# Fitting an antibody to a mixed-charge site on an ArsR regulator

How do you bind a surface where acids, arginines and hydrophobic patches lie side by side? Burying a charge costs it its water, and a side chain that suits one neighbour may repel the next. This is the problem posed by our target, an ArsR family transcriptional regulator from Actinomycetes.

Target sequence: MDSNDRLSAIGRALSCTVRLAVLQTLAEGDASVGELTGRMGVTQPNMSNHLAVLRSAGLVTSHRFGRVVRYRLASPEAAGLVTSLTLLANTDPGSPSRPSALERDLPPGS

Starting antibody Fv: VH: EVQLQQSGAELVKPGASVKLSCTASGFTFDWYIMHWVKQRPEQGLEWIGRINLLLRKTRYDPKFQGKATITADTSSNSAYLQVSSLTSEDTAVYYCARQYWSTHVLDYWGQGTSVTVSS VL: DIQMTQTTSSLSASLGDRVTISCRASQDIQANLNWYQQKPDGTVKLLIYYADNLQSGVPSRFSGSGSGTDYSLTISNLEQEDVATYFCQQDYFGIYTFGGGTKLEIK

Co-folded model of the target and the binder:
Amino acid sequence: MDSNDRLSAIGRALSCTVRLAVLQTLAEGDASVGELTGRMGVTQPNMSNHLAVLRSAGLVTSHRFGRVVRYRLASPEAAGLVTSLTLLANTDPGSPSRPSALERDLPPGS
Amino acid sequence: EVQLQQSGAELVKPGASVKLSCTASGFTFDWYIMHWVKQRPEQGLEWIGRINLLLRKTRYDPKFQGKATITADTSSNSAYLQVSSLTSEDTAVYYCARQYWSTHVLDYWGQGTSVTVSS
Amino acid sequence: DIQMTQTTSSLSASLGDRVTISCRASQDIQANLNWYQQKPDGTVKLLIYYADNLQSGVPSRFSGSGSGTDYSLTISNLEQEDVATYFCQQDYFGIYTFGGGTKLEIK
């Protein structure tokens, strides 16, 4: 897949509230399909379809632990993307750049 | 060699605050999430919360909300726990522990810091 | 809120014994269960993660098992260095809860 096709696939994968919530959850650590299903309140087949879209876009990977499959963000770059999207979504577009809510979630610097 | 070096024992008075430190070495601090765990004398372990540097977010167990404040300084590879309005219930050993950002496992723990709240 | 119960708070055994420590969750945690060892000096180490995966550097006489709500840690061929308190811990949904601990002594 060339870089334009991959960029487009990433964009399509991000255009969904459930998939964005999955990515934000996985930025806090891996999760099983059952955990994600319970957290998002969707059916397991629906969640599996969302995870397939994310995996196809290279945003998540899966790993087997016994009978349980766990999902993770695929790379530090994927985690950075989630961080940037979260920051952008929390910034008031009509005001000067002031990350008030997000800054409260970060240490003030020791 | 992986290390989480915690600050020394504290003897503090009721009503005061204390700030504990946990300094990381031997691994890339920015790729880890730092947790704090409390253990009162002859009691089990209690999760206080964590700081996720990738998401720039803290998360706390509800019973520590407003009581504990977790911060970090990436330039010094250090995480901090501040416990305010100290009472005898805060007399405990406090542990830091690390989580690799893409997992949930606490795979390495600091040596613990003893805090004694006494008049 | 997920509660973790270790009904046996204290356990005595002999060198060479096989011991099993039980842990129960208040709901299905889908093998999101870890085991930690706390030595008498306070040192805490991860033993088992995701119910049955042995952490690197942990002796193979330690093993974990279980699913759903019921989990156990087994120590075969007990050694003196195994004197410790053992804690189970769940991390389902990224919320961390520990069992009350099981103190193991060698008689």
């Amino acid at each position: 897949m060339d870089s334009n096709d991959r960029l487009s696939a990433i964009g399509r994968a991000l255009s969904c509230t459930v998939r964005l919530a999955v990515l934000q959850t996985l930025a806090e650590g891996d999760a099983s399909v059952g955990e994600l299903t319970g957290r998002m309140g969707v059916t397991q087949p629906n969640m599996s379809n969302h995870l397939a879209v994310l995996r196809s876009a290279g945003l998540v990977t899966s790993h087997r632990f016994g009978r349980v499959v766990r999902y993770r963000l695929a790379s530090p770059e994927a985690a950075g993307l989630v961080t940037s999207l979260t920051l952008l979504a929390n910034t008031d577009p009509g005001s000067p750049s002031r990350p008030s809510a997000l800054e409260r979630d970060l240490p003030p610097g020791s | 060699e992986v290390q989480l070096q915690q600050s020394g024992a504290e003897l503090v008075k009721p009503g005061a605050s204390v700030k504990l430190s946990c300094t990381a070495s031997g691994f890339t601090f920015d790729w880890y999430i730092m947790h704090w765990v409390k253990q009162r004398p002859e009691q089990g372990l209690e999760w206080i919360g964590r700081i996720n540097l990738l998401l720039r977010k803290t998360r706390y167990d509800p019973k520590f909300q407003g009581k504990a404040t977790i911060t970090a300084d990436t330039s010094s590879n250090s995480a901090y726990l501040q416990v305010s309005s100290l009472t005898s219930e805060d007399t405990a050993v406090y542990y830091c522990a690390r989580q690799y950002w893409s997992t949930h496992v606490l795979d390495y723990w600091g040596q613990g810091t003893s805090v004694t709240v006494s008049s | 809120d997920i509660q973790m119960t270790q009904t046996t708070s204290s356990l005595s055994a002999s060198l060479g014994d096989r011991v099993t420590i039980s842990c129960r969750a208040s709901q299905d945690i889908q093998a999101n269960l870890n085991w930690y060892q706390q030595k008498p000096d306070g040192t805490v180490k991860l033993l088992i993660y995701y119910a049955d995966n042995l952490q690197s550097g942990v002796p193979s006489r330690f093993s974990g098992s279980g699913s759903g709500t019921d989990y156990s840690l087994t120590i075969s061929n007990l050694e003196q260095e195994d004197v410790a308190t053992y804690f189970c811990q769940q991390d389902y949904f990224g919320i961390y809860t520990f069992g009350g601990g099981t103190k193991l002594e060698i008689k």

Residues are numbered sequentially along each chain, and antibody residues are called heavy or light. All structures and outcomes here come from computer prediction, and none is measured.

At the start, the heavy chain meets the target's Ala27 to Asp30 and its Arg72 to Ala79 region, while the light chain reaches the target's Asp30, Glu35, Phe65 and Arg70. Each candidate adds mutations to the baseline, the best design so far.

## 1. Heavy 55 and light 92

Q: Should we expect better or worse binding with proline in place of heavy Leu55 and tryptophan in place of light Tyr92?

A: Far worse, by prediction. In the baseline, Leu55 rests against target Ala27 and Glu28, and Tyr92 against target Glu35. The candidate has no reliable pose. Proline may distort its loop and tryptophan may crowd its neighbours, but we cannot separate the two.

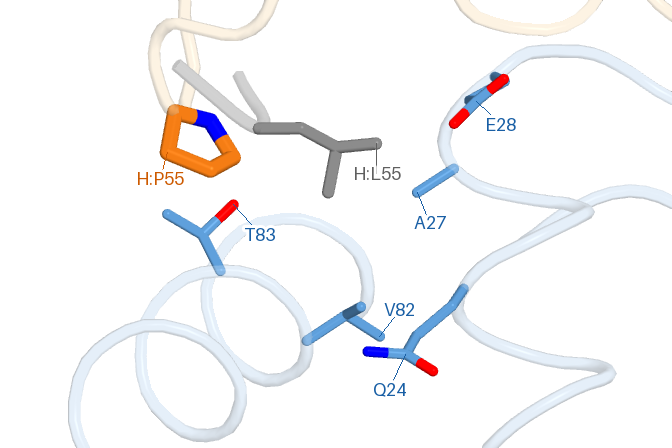
Proline in place of heavy Leu55, laid onto the earlier pose near target Ala27 and Glu28, with the old side chain gray, the new orange and target residues blue. Each close-up shows one of several predicted models, with close polar atoms joined by dashes; some don't hold up in repeat predictions, and the text doesn't count them.

## 2. Heavy 103 and light 50

Q: Do alanine in place of heavy Thr103 and serine in place of light Tyr50 improve predicted binding?

A: No, they bring a large regression. Thr103 only grazes the target, whereas Tyr50 hydrogen-bonds to target Asp30 and lies against target Phe65 and Arg70. The candidate cannot be placed with confidence. Serine keeps a hydroxyl but lacks the ring's reach and surface, making it the likelier cause.

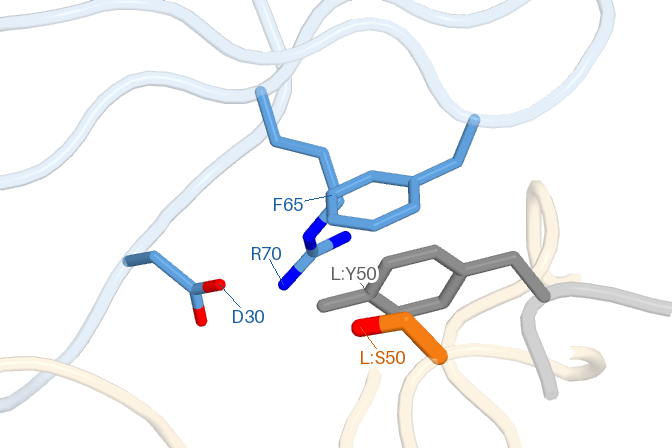
Serine in place of light Tyr50, near target Asp30, Phe65 and Arg70.

## 3. Heavy 59 and light 50

Q: With asparagine in place of heavy Arg59 and serine in place of light Tyr50, where does the candidate land?

A: Below the baseline in predicted binding, and its pose is uncertain. Asparagine removes a possible repulsion from target Arg39, but also Arg59's salt bridge to target Glu28. Serine at light 50 appears with a different partner this time, which strengthens our suspicion that the tyrosine matters.

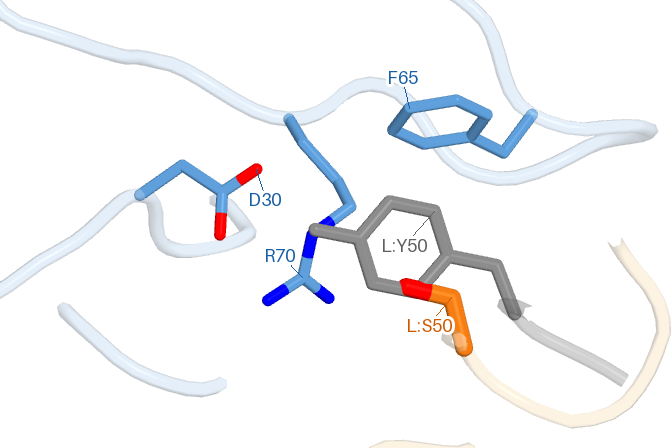
Target Asp30, Phe65 and Arg70 around serine in place of light Tyr50.

## 4. Heavy 102 and light 91

Q: Would you expect arginine in place of heavy Ser102 and histidine in place of light Asp91 to loosen the hold?

A: No, the modelled hold tightens. Arg102 keeps serine's backbone hydrogen bond with target Asp30 and adds a bond to the backbone of target Leu73, despite the like charge of target Arg72 nearby. His91 makes only glancing contact, but it removes an acid near target Glu35. Either change could help, and both enter the baseline.

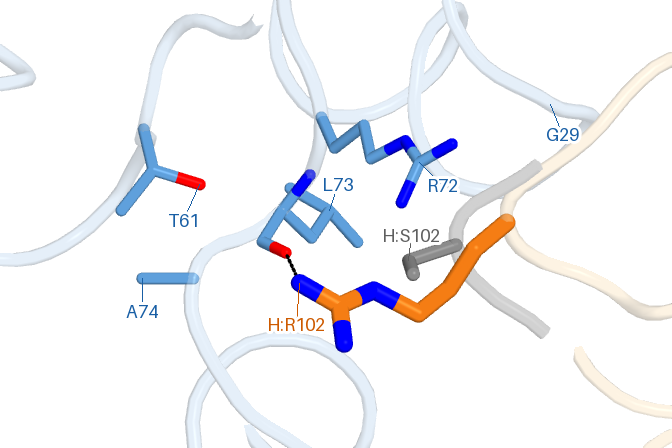
Arginine in place of heavy Ser102, beside target Arg72 and Leu73.

## 5. Heavy 57 and light 52

Q: How do arginine in place of heavy Lys57 and histidine in place of light Asp52 alter the interaction?

A: They leave its predicted strength about the same. Arg57 forms a salt bridge with target Glu28, which lysine only brushes, while light 52 loses a faint contact with target Gly66. Heavy Arg50 and Arg59 already pair with that glutamate, so another partner may add little. Neither mutation is kept.

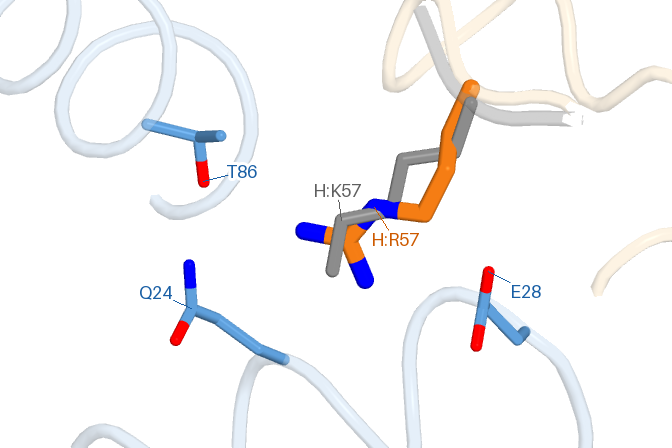
Arginine in place of heavy Lys57, near target Glu28.

## 6. Heavy 104 and light 94

Q: How does a candidate fare with glutamine in place of heavy His104 and histidine in place of light Gly94?

A: It is predicted to fare better. Gln104 still lies against target Gly29 and Asp30, and its hydrogen bond shifts from the backbone of Asp30 to that of Glu28. Gly94 hardly reaches the target, but His94 covers target Thr25, Glu28 and Gly29 and bonds to the Asp30 backbone. Filling that space plausibly helps, though neither mutation is tested alone. Both are carried forward.

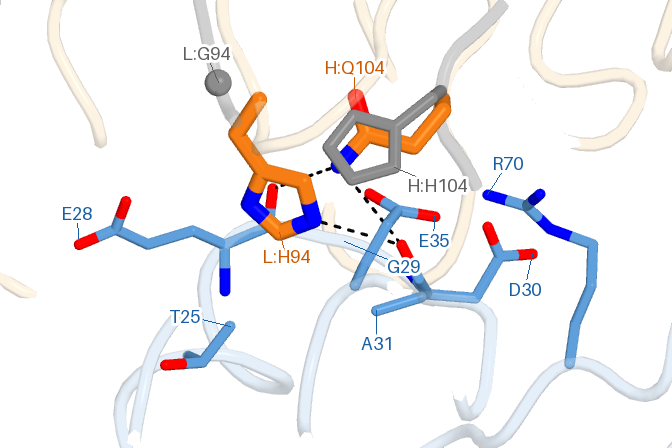
Glutamine in place of heavy His104 and histidine in place of light Gly94, around target Thr25, Glu28, Gly29 and Asp30.

## 7. Heavy 55 and light 93

Q: Is binding better or worse with tyrosine in place of heavy Leu55 and glycine in place of light Phe93?

A: Much worse; predicted binding drops sharply. Tyr55 keeps target Ala27 and reaches Val82 and Thr83, but leaves Glu28. Gly93 gives up phenylalanine's packing on target Glu35 and Gly38, along with backbone hydrogen bonding to Glu35 and Arg39. Heavy Lys57, which bridges to target Glu28 in this baseline, lets go too, so the disturbance appears to spread.

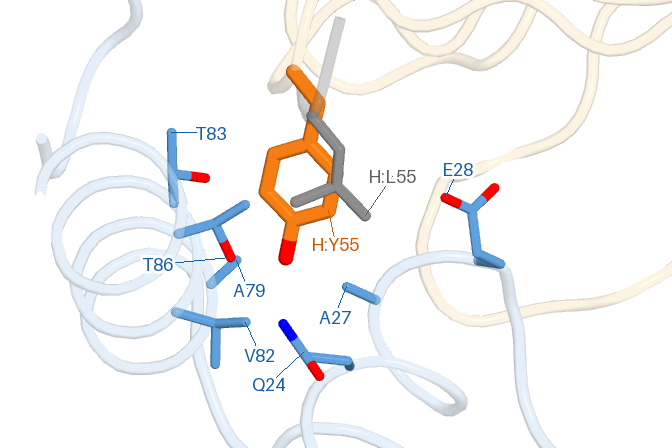
Tyrosine in place of heavy Leu55, among target Ala27, Glu28, Val82 and Thr83.

## 8. Heavy 33 and light 32

Q: Are phenylalanine in place of heavy Ile33 and aspartate in place of light Asn32 an improvement?

A: No; predicted binding is neither better nor worse. Both residues at heavy 33 lean on target Glu28. Neutral Asn32 hydrogen-bonds to target Glu35 and Arg70, whereas aspartate forms a salt bridge with the arginine but faces the glutamate's like charge. Those effects may cancel. The baseline stands.

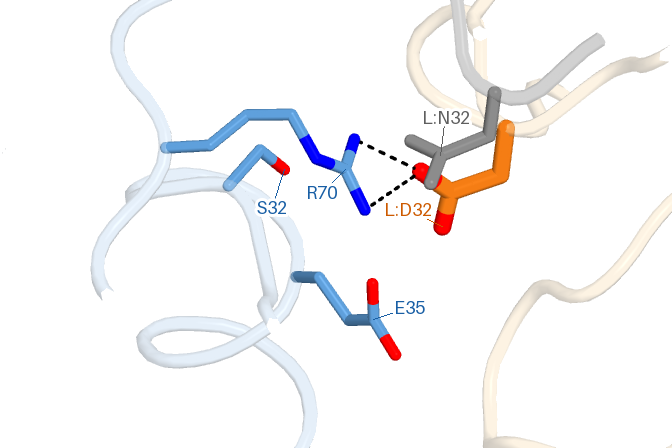
Aspartate in place of light Asn32, near target Glu35 and Arg70.

## 9. Heavy 30 and heavy 55

Q: Where do asparagine in place of heavy Asp30 and aspartate in place of heavy Leu55 put the candidate?

A: Below the baseline, by prediction. Heavy 30 loses only a marginal contact with target Ala101. Asp55 abandons target Ala27 and Glu28 and merely skims Thr83, and heavy Asn52 loses its bond to the Ala27 backbone. A short, acidic side chain seems a poor substitute for leucine beside a glutamate.

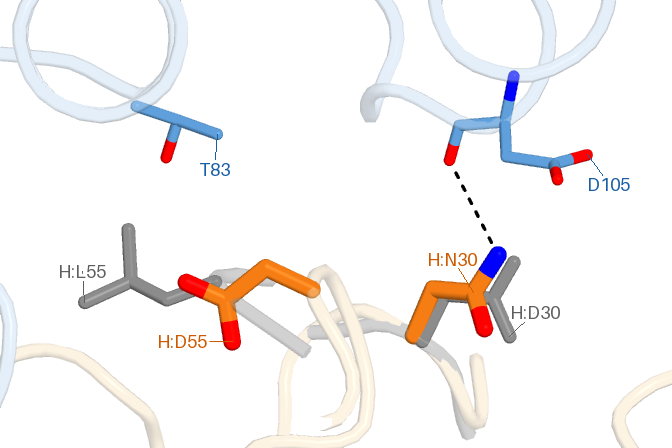
Aspartate in place of heavy Leu55 and asparagine in place of heavy Asp30, with the old binder laid onto the new pose and target Thr83 and Asp105 drawn.

## 10. Heavy 55 and light 53

Q: Would aspartate in place of both heavy Leu55 and light Asn53 loosen the hold?

A: Yes, in the model it loosens. Light 53 mostly withdraws from target Phe65. Asp55 again loses leucine's packing, and heavy Asn52 again loses target Ala27. The repeated pattern points toward heavy 55, though both partner mutations could contribute.

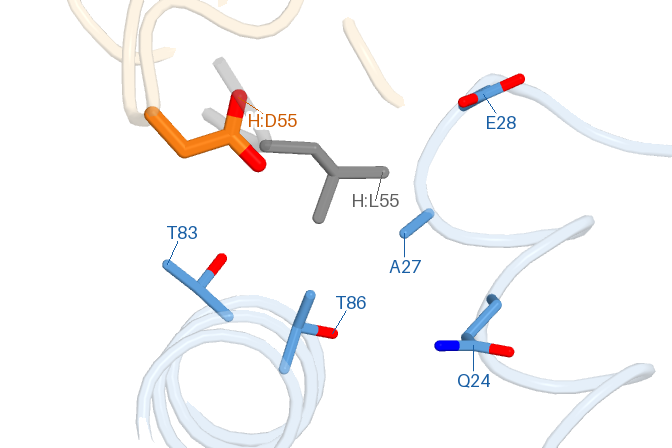
Aspartate in place of heavy Leu55, near target Ala27, Glu28 and Thr83.

## 11. Heavy 56 and heavy 99

Q: What do proline in place of heavy Arg56 and tyrosine in place of heavy Gln99 do to the interaction?

A: They greatly diminish it in the prediction, and no dependable pose emerges. In the baseline, Arg56 is only in loose contact with target Leu87 and Arg98, while Gln99 hydrogen-bonds to the backbone of target Glu28. A bulky ring may not reproduce that bond, and proline may strain its loop.

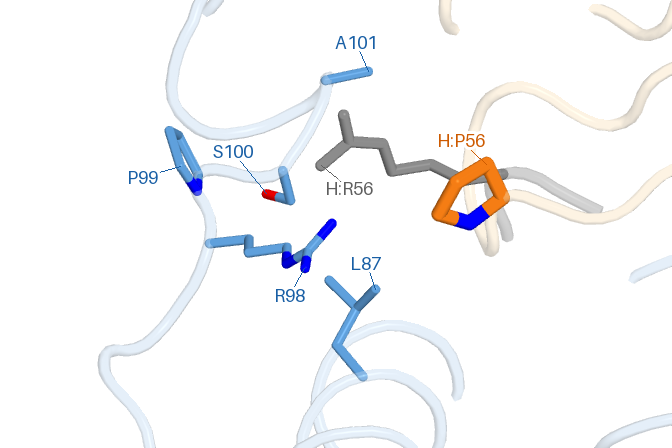
Proline in place of heavy Arg56, laid onto the earlier pose near target Leu87 and Arg98.

## 12. Heavy 52 and heavy 103

Q: How does the antibody fare with aspartate in place of heavy Asn52 and valine in place of heavy Thr103?

A: Far worse, as computed. Asn52 hydrogen-bonds to the backbone of target Ala27, and Asp52 does not. Aspartate lacks the amide's donor group and brings negative charge toward target Glu28, which may explain the loss. Valine, like threonine, scarcely meets the target, though it could affect its own loop.

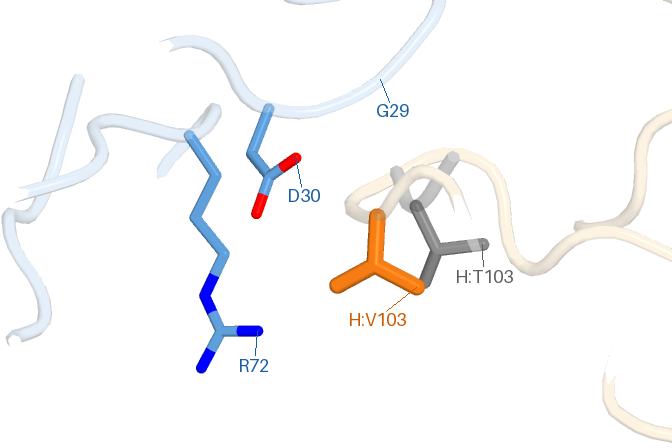
Valine in place of heavy Thr103, near target Gly29, Asp30 and Arg72.

## 13. Heavy 56 and light 32

Q: With lysine in place of heavy Arg56 and arginine in place of light Asn32, how does the candidate compare with the baseline?

A: Predicted binding is much worse, with no trustworthy pose. Lysine preserves the charge at a peripheral position. Arginine replaces the compact amide linking target Glu35 and Arg70, and may be both too long and repelled by Arg70. Still, both candidates that change heavy Arg56 do badly, so we cannot clear that position.

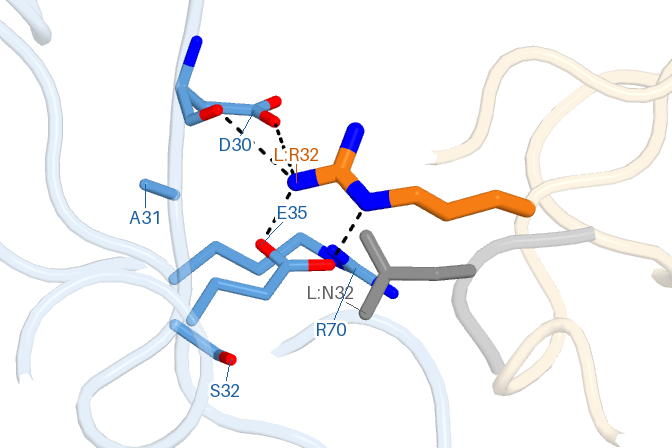
Arginine in place of light Asn32, near target Glu35 and Arg70.

## 14. Heavy 50 and light 50

Q: Do serine in place of heavy Arg50 and arginine in place of light Tyr50 represent an improvement?

A: No, a large predicted regression, and the pose is unresolved. Serine cannot supply heavy Arg50's salt bridge to target Glu28. On the light chain, arginine could in principle pair with target Asp30, but it removes the ring from Phe65 and puts positive charge near Arg70. Either mutation might suffice.

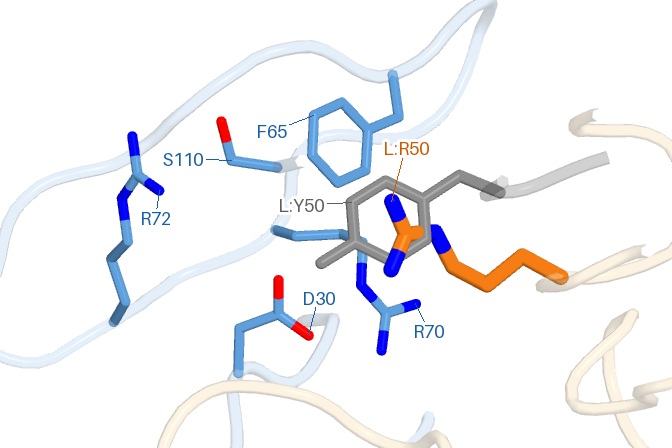
Arginine in place of light Tyr50, near target Asp30, Phe65 and Arg70.

## 15. Heavy 104 and light 30

Q: Where does the candidate land with methionine in place of heavy Gln104 and glutamate in place of light Gln30?

A: Above the baseline in predicted binding. Met104 keeps the packing on target Gly29 and Asp30 but gives up the bond to the Glu28 backbone. Glu30, like glutamine, bonds to target Ser32 and rests on Gly34. These contacts do not explain the gain, although they suggest that heavy 104 needs no hydrogen bond. Both mutations join the baseline.

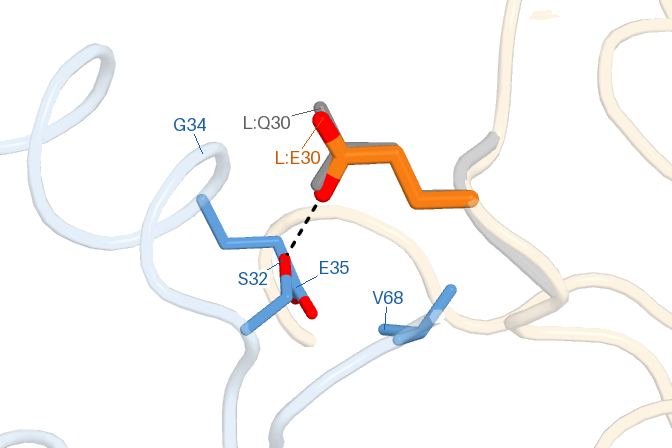
Glutamate in place of light Gln30, beside target Ser32 and Gly34.

## 16. Heavy 102 and light 50

Q: Would you expect lysine in place of heavy Arg102 and threonine in place of light Tyr50 to loosen the hold?

A: Yes, the predicted hold loosens. Lys102 retains the backbone bond with target Asp30 and the packing on Arg72. Thr50 keeps target Phe65 but loses Asp30 and Arg70. Every candidate lacking this tyrosine falls behind, so it is again the stronger suspect.

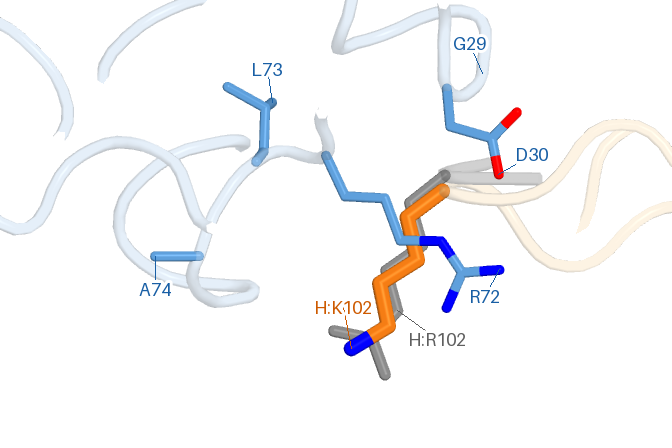
Lysine in place of heavy Arg102, near target Asp30 and Arg72.

## The resulting design

Candidate 15 is the best overall, with a confidently modelled interface and far better predicted binding than the start. It carries heavy Arg102 and Met104, and light Glu30, His91 and His94.

Final sequence: VH: EVQLQQSGAELVKPGASVKLSCTASGFTFDWYIMHWVKQRPEQGLEWIGRINLLLRKTRYDPKFQGKATITADTSSNSAYLQVSSLTSEDTAVYYCARQYWRTMVLDYWGQGTSVTVSS VL: DIQMTQTTSSLSASLGDRVTISCRASQDIEANLNWYQQKPDGTVKLLIYYADNLQSGVPSRFSGSGSGTDYSLTISNLEQEDVATYFCQQHYFHIYTFGGGTKLEIK

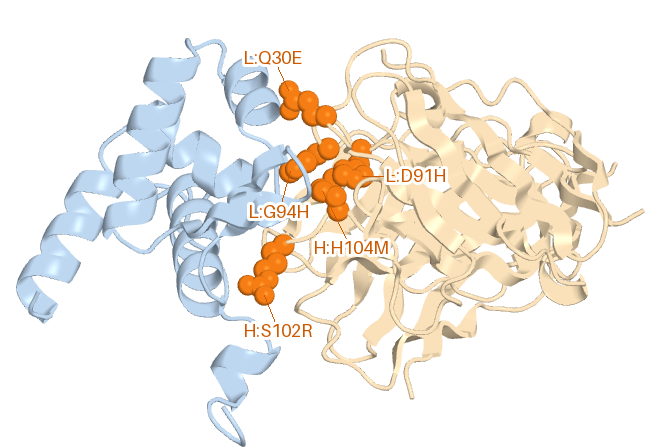
The whole final complex, with the target pale blue, the binder pale orange and side chains that differ from the start as orange spheres.

## What this target wants

The predictions favor surrounding the target's Ala27 to Asp30 stretch. Target Glu28 takes positive partners at heavy 50, 57 and 59. The stretch's backbone takes hydrogen bonds from the amides of heavy Asn52 and Gln99, from light His94, and from the main chain of heavy Trp101 and Arg102. Heavy Leu55 and Met104 supply nonpolar packing.

On the flanks, the models favor rings: heavy Trp101 against target Leu73 and Ala79, light Phe93 against target Glu35 and Gly38, and light Tyr50 spanning target Asp30, Phe65 and Arg70. Between target Glu35 and Arg70, a compact side chain suits light 32, with asparagine and aspartate apparently comparable.

The predictions argue against acids at heavy 52 or 55, proline at heavy 55 or 56, arginine at light 32, and removing the rings at light 50 or 93. Because every mutation comes with a partner, these preferences remain inferences, best supported where they recur: keep leucine at heavy 55 and tyrosine at light 50.